# Substitutions in a minibinder against a thioredoxin-family protein

The target is a protein of the thiol-disulfide isomerase and thioredoxin family, or possibly one domain of it.

Target sequence: MDELEMIRRKKMLELMKRAGMIEVKPKRKVVIEVITAPGCPYCPIAVQMAKELEGKYEGVVARELSVATPEGQRKAMEHNILGTPTILIDNRVEFIGVPNFAEFEKRVRERLGLGAPR

Starting binder sequence: DDEEIEEELFELFLALKSMSFSQEDLKNKKKARRIARRQIRQSRRILRRLRRALRRAIRRGKKRLIRFARQIIRQTKMQIRRNKRLLRRALQ

Co-folded model of the target and the binder:
Amino acid sequence: MDELEMIRRKKMLELMKRAGMIEVKPKRKVVIEVITAPGCPYCPIAVQMAKELEGKYEGVVARELSVATPEGQRKAMEHNILGTPTILIDNRVEFIGVPNFAEFEKRVRERLGLGAPR
Amino acid sequence: DDEEIEEELFELFLALKSMSFSQEDLKNKKKARRIARRQIRQSRRILRRLRRALRRAIRRGKKRLIRFARQIIRQTKMQIRRNKRLLRRALQ
């Protein structure tokens, strides 16, 4: 597949979505969940990173899950989360603490099938 | 009271989960030692309270609260082990 052709297709779909012309279901969906806690000073930074990736890549959904909520509590217990922020990708713990953004993006790209590990 | 036990367990759960760091902070050995020592102290205080809450839950026969307390205790012990490893590494 020509990489230029893929870029053109992605831009066209993004423009149509912004105009409200279509609902697009991506072929591959990646769910980012940022587990946070009240009073966690680094948590807003991790949430901002996840939201940036959600806006940058089609098929990425980002959610913040506070351990103060029932869903956040359940996730924290299920995954034996030891501290916040903790980043889950497709229900697996991928980063503990604030990650390097380039590594975070690389992992998301791998899940989307866009790039081989380097 | 059951509500009081559950509220204390939830507060201790939140205190445990709010322990935070960045990977950049851990590169500095002085910061890493300070973080590890602080979190060990905090975790030990949490563990003592968890053990008291567990005994209260056992006395009242509240199986759900017993399970919750034991899960948090296990995770608190894991947190202490992690921070002891950080401290040893930062002292070398």
């Amino acid at each position: 597949m020509d990489e230029l052709e893929m870029i053109r297709r992605k831009k066209m779909l993004e423009l149509m979505k912004r105009a409200g012309m279509i609902e697009v279901k991506p072929k591959r969906k990646v769910v980012i969940e940022v587990i946070t806690a009240p009073g966690c000073p680094y948590c807003p930074i991790a949430v901002q990173m996840a939201k940036e990736l959600e806006g940058k890549y089609e098929g990425v959904v980002a959610r913040e899950l506070s351990v103060a909520t029932p869903e956040g509590q359940r996730k924290a217990m299920e995954h034996n989360i030891l501290g916040t922020p903790t980043i889950l990708i497709d229900n697996r713990v991928e980063f503990i603490g604030v990650p390097n953004f380039a590594e975070f993006e690389k992992r998301v790209r791998e899940r989307l099938g866009l790039g081989a590990p380097r | 009271d059951d509500e009081e036990i559950e509220e204390e367990l939830f507060e201790l759960f939140l205190a445990l989960k709010s322990m935070s760091f960045s990977q950049e902070d851990l590169k500095n050995k002085k910061k890493a030692r300070r973080i590890a020592r602080r979190q060990i102290r905090q975790s030990r205080r949490i563990l003592r309270r968890l053990r008291r809450a567990l005994r209260r839950a056992i006395r009242r026969g509240k199986k759900r609260l017993i399970r919750f307390a034991r899960q948090i205790i296990r995770q608190t012990k894991m947190q202490i082990r992690r921070n002891k490893r950080l401290l040893r590494r930062a002292l070398q």

All structures and outcomes here are computed predictions, untested by experiment.

## Round 1: F13Q

Problem: Is predicted binding lower or higher after the binder substitution F13Q?

Solution: Much lower. In the binder's first helix, F13 rests against target V67, Q73 and M77. The variant has no reliable pose, but polar glutamine is probably a poor replacement for a large hydrophobic ring.

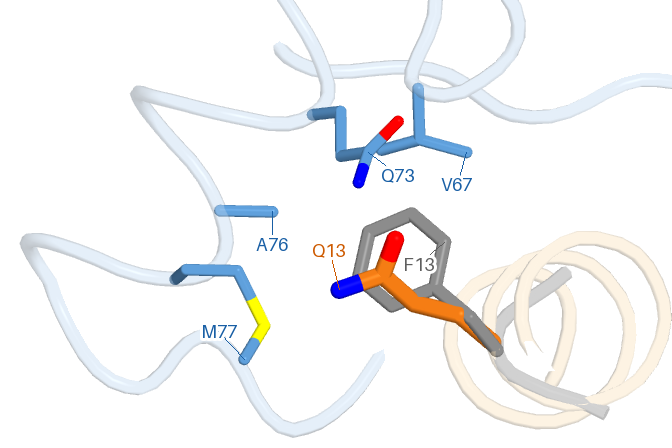
F13Q overlaid on the parent's pose, with the old side chain gray, the new one orange, and target V67, Q73, A76 and M77 blue. Throughout, dashed lines are the polar contacts of just the one model drawn; the text follows the consensus of the predictions, so the two can differ.

## Round 2: F13H

Problem: Does F13H give the target a stronger predicted partner than the parent sequence?

Solution: No, a far weaker one, with no dependable pose. Histidine keeps a ring but is smaller and more polar, suggesting that the target patch around V67 and M77 needs hydrophobic bulk.

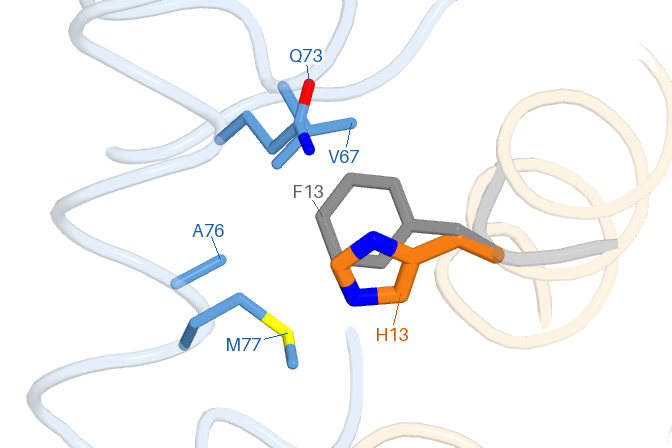
F13H overlaid on the parent's pose, with target V67, Q73, A76 and M77.

## Round 3: Q75V

Problem: After Q75V, does modelled binding go down?

Solution: Yes, sharply. Q75, in the binder's fourth helix, hydrogen-bonds to target N80. Valine cannot make that bond and may be too short to compensate by packing, though its placement is uncertain.

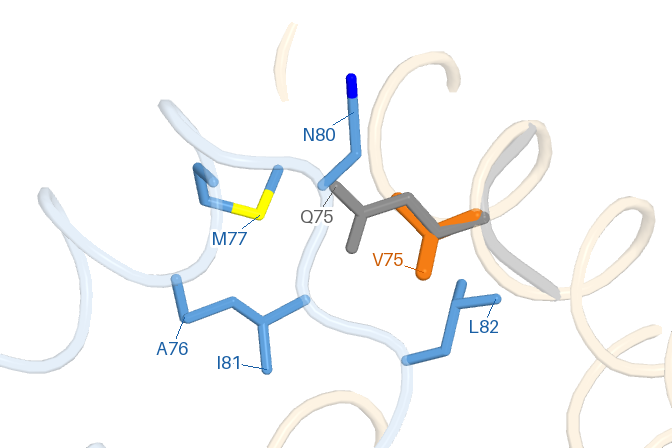
Q75V overlaid on the parent's pose, with target M77, N80 and L82.

## Round 4: Q71K

Problem: Is computed binding lower or higher after Q71K?

Solution: Neither; it is essentially the same. Binder Q71, in the fourth helix, only grazes target M77. Lysine packs against that residue without evident benefit, and the parent sequence stays.

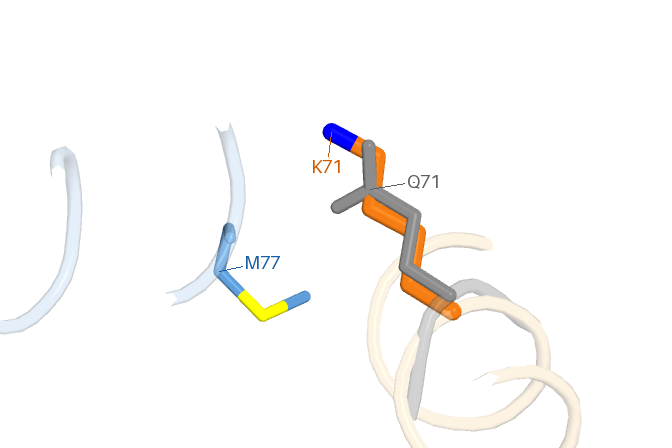
Q71K beside target M77.

## Round 5: L14A

Problem: Is L14A expected to make the binder a stronger partner?

Solution: No, a weaker one. L14, in the binder's first helix, lies against target V67 and A68. The variant cannot be placed reliably, but alanine's methyl group probably covers too little of this loop.

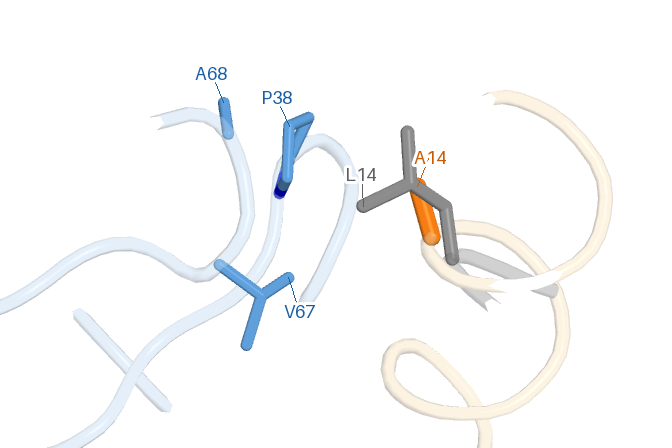
L14A with target P38, V67 and A68.

## Round 6: S20W

Problem: Does predicted binding fall after S20W?

Solution: Yes, it falls. Binder loop residue S20 touches target P41 and hydrogen-bonds to the backbone of target T84. Tryptophan removes the hydroxyl and may crowd the site, although no trustworthy pose confirms this.

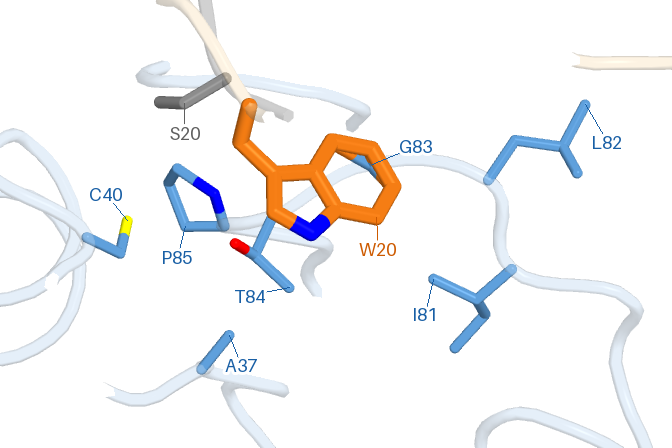
S20W with target A37, C40, L82, T84 and P85.

## Round 7: Q75Y

Problem: Does Q75Y lower or raise modelled affinity?

Solution: It lowers it greatly, and the pose is uncertain. Tyrosine can form hydrogen bonds, but its rigid ring may not fit where the binder's flexible glutamine reaches target N80.

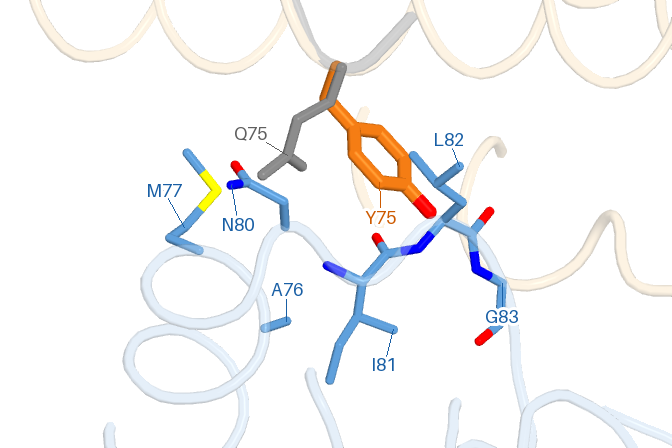
Q75Y overlaid on the parent's pose, with target M77, N80, I81 and L82.

## Round 8: S18H

Problem: Does S18H make a stronger predicted partner than the parent sequence?

Solution: No, a much weaker one. S18, in the binder's first helix, only brushes target A37, P38 and T84. Histidine may need more room than is available, a tentative explanation without a reliable pose.

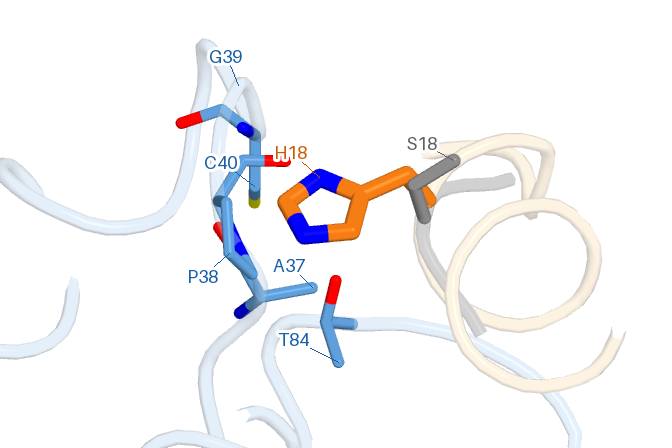
S18H overlaid on the parent's pose, with target A37, P38, C40 and T84.

## Round 9: K17M

Problem: After K17M, does computed binding go down?

Solution: No, it rises greatly instead. K17, in the binder's first helix, contacts target V67 and hydrogen-bonds to the backbone of target I81. Methionine trades that bond for packing against I81, keeping the V67 contact and the main-chain bonds to target T84. Binder Q75 now bonds to the I81 backbone.

The likely benefit is that an uncharged chain of similar length avoids burying a charge among hydrophobic residues. K17M joins the parent sequence.

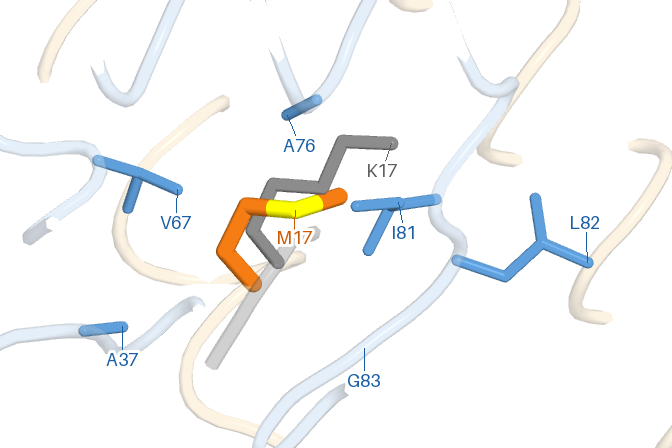
K17M with target A37, V67, A76 and I81.

## Round 10: M78V

Problem: Is predicted binding lower or higher after M78V?

Solution: Lower. At this position in the binder's fourth helix, both methionine and valine lie against target L82, so the contacts alone do not explain the loss.

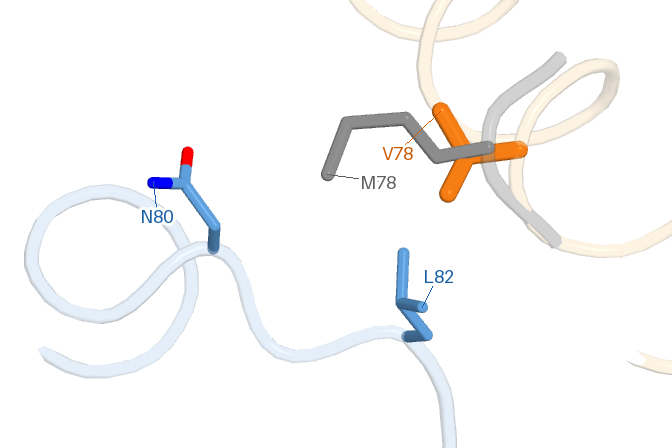
M78V with target N80 and L82.

## Round 11: F21Y

Problem: Is F21Y expected to give the target a stronger partner?

Solution: No, a weaker one. In the binder's loop, either ring covers target I96 and G97, and the backbone bond to target V98 persists. The contacts offer no explanation, though the added hydroxyl may be costly to bury.

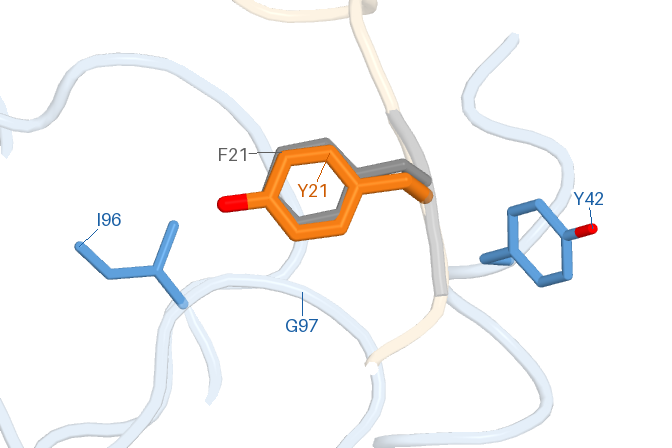
F21Y with target Y42, I96 and G97.

## Round 12: Q23I

Problem: Does modelled binding drop after Q23I?

Solution: Yes, it drops. Q23, in the binder's second helix, bonds through its side chain to the backbone of target strand residue I96, and through its backbone to that of target V98. Isoleucine only skims these residues, and losing both hydrogen bonds probably accounts for the decline.

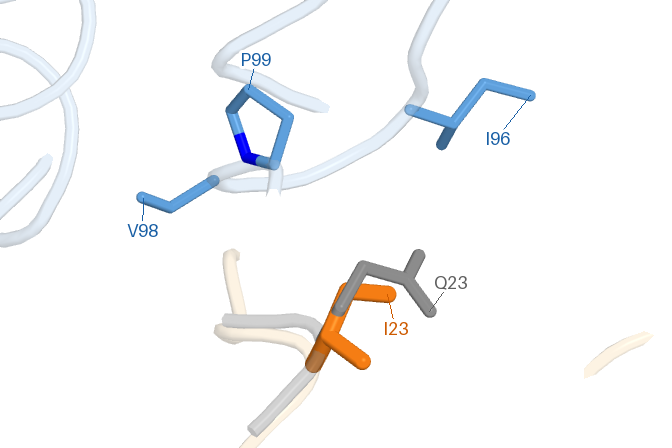
Q23I with target I96, V98 and P99.

## Round 13: D25L

Problem: Is computed affinity lower or higher after D25L?

Solution: Far lower. D25, in the binder's second helix, hydrogen-bonds to target Y42, whereas leucine finds no lasting contact. Binder F21, S22 and Q23 also lose interactions with target G97, Y42 and I96, respectively, suggesting that aspartate steadies this whole stretch.

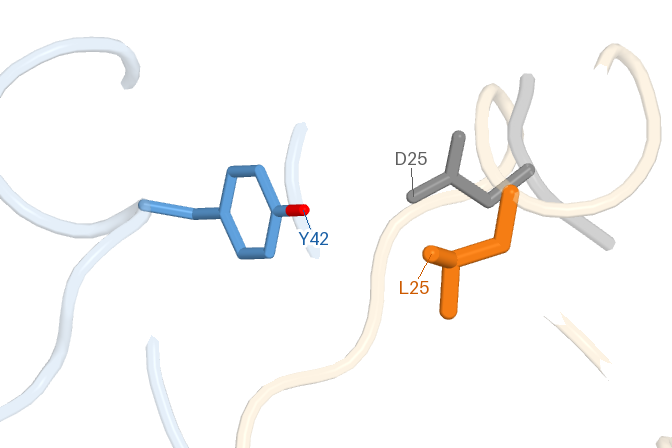
D25L beside target Y42.

## Round 14: D25P

Problem: Does D25P give the target a stronger predicted partner?

Solution: No, a far weaker one. The bond to target Y42 disappears, as do binder F21's interactions with target G97 and V98 and binder Q79's packing against target L82. New contacts from binder F13, S18 and Q71 do not compensate. Proline may distort the helix, but leucine's similar result points to the missing aspartate.

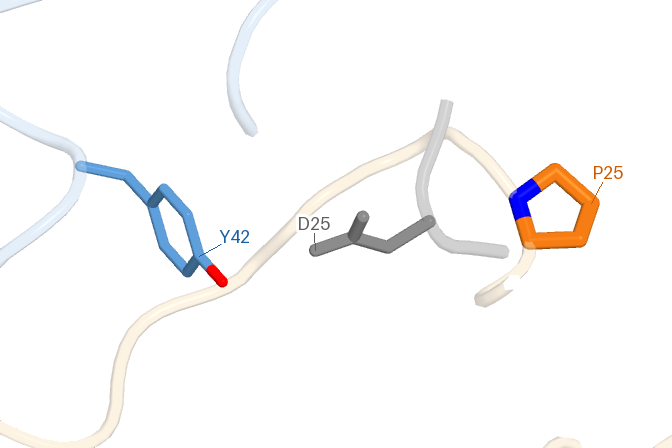
D25P beside target Y42.

## Round 15: L14A

Problem: With M17 now in the parent sequence, does predicted binding go down after L14A?

Solution: Yes, steeply. Leucine's packing against target V67 and A68 gives way to glancing contact with target A37 and V67, supporting the idea that alanine is too small. Binder F13 gains contact with target A76, but binder F21 loses its backbone bond to target V98.

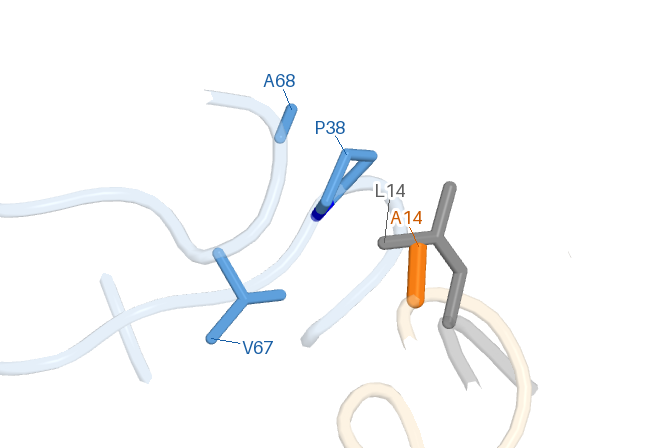
L14A with target P38, V67 and A68.

## Round 16: L14R

Problem: Is modelled binding lower or higher after L14R?

Solution: Much lower. Arginine scarcely meets target V67, and neither it nor binder F10 retains packing against target A68. Together with alanine, this suggests that the position needs hydrophobic character as well as size.

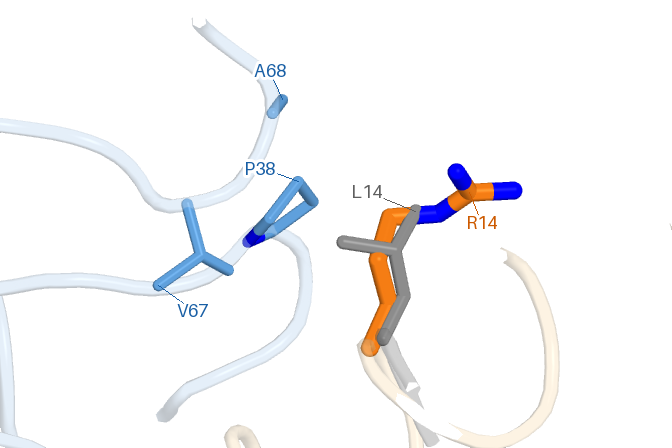
L14R with target P38, V67 and A68.

## Round 17: Q79K

Problem: Is Q79K expected to make a stronger partner than the parent sequence?

Solution: Yes, a stronger one. In the binder's fourth helix, lysine keeps glutamine's hydrogen bond to the backbone of target L82 but loses the packing there. Binder Q23 and Q75 gain packing against target V98 and L82, respectively, and binder E24 bonds to target N100.

A charged donor may suit the backbone carbonyl, or the benefit may come from those other contacts. Q79K is carried forward.

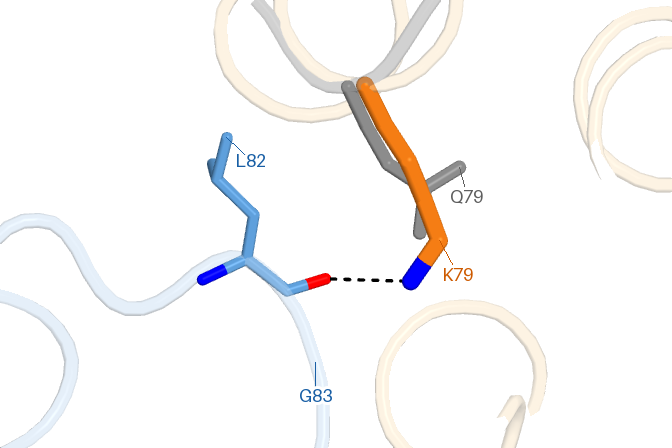
Q79K with target L82 and G83.

## Round 18: Q75L

Problem: After Q75L, does computed binding fall?

Solution: No, it goes up instead. In the current parent sequence, Q75 rests against target L82, while leucine reaches target M77 and N80 as well. Binder F13 and K79 gain packing against target M77 and L82, respectively, although binder L14 loses it against target P38.

Leucine may offer reach that valine lacks without tyrosine's bulk, but those substitutions were made in the starting sequence, so the comparison is imperfect. Q75L is kept.

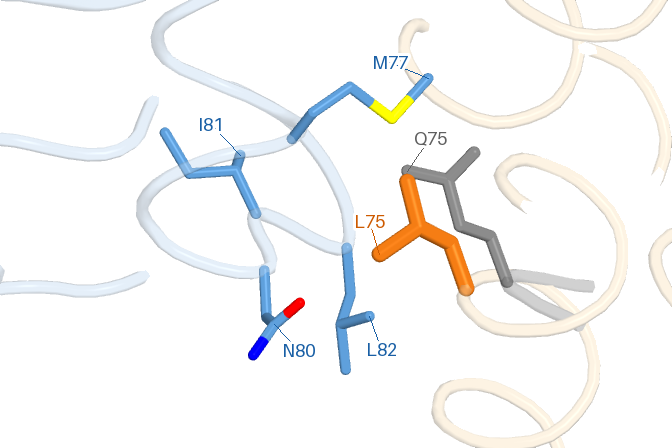
Q75L with target M77, N80, I81 and L82.

## Round 19: S18A

Problem: Is predicted binding lower or higher after S18A?

Solution: Neither; it stays about level, and the parent sequence keeps serine. Both side chains lightly touch target A37 through P41 and T84. Given the histidine result, small size appears to matter more than the hydroxyl.

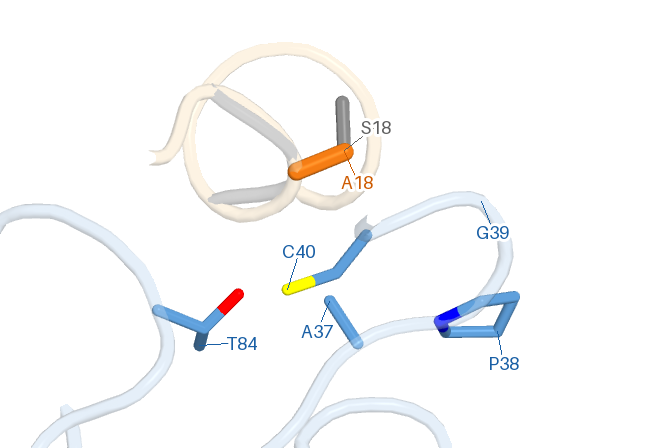
S18A with target A37, P38, G39, C40 and T84.

## What this target wants from a binder

The best design carries K17M, Q75L and Q79K, and is predicted to bind far better than the start.

Final binder sequence: DDEEIEEELFELFLALMSMSFSQEDLKNKKKARRIARRQIRQSRRILRRLRRALRRAIRRGKKRLIRFARQIIRLTKMKIRRNKRLLRRALQ

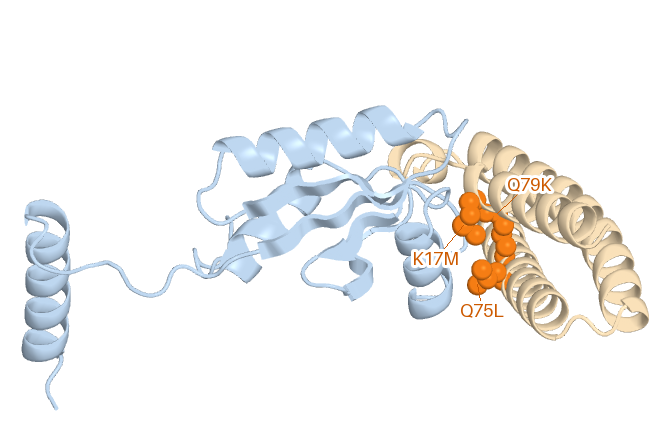
The final complex, with the target pale blue, the binder pale orange, and side chains that differ from the start as orange spheres.

In the binder's first helix, the predictions favor hydrophobic side chains: F10, F13, L14 and M17 together cover target V67, A68, M77 and I81. They disfavor polar replacements at 13, alanine at 14, and positive charge at 14 or 17. Position 18 does best small.

In the following loop and second helix, they favor serine over tryptophan at 20 and phenylalanine over tyrosine at 21. Binder Q23 and D25 supply hydrogen bonds to the target's I96 and V98 backbone and Y42 side chain, and the nonpolar replacements tried there weaken predicted binding.

In the fourth helix, the predictions favor binder L75 and M78 around target N80 and L82, with K79 bonding to the L82 backbone. They disfavor valine at 78 and, at least in the starting sequence, valine or tyrosine at 75.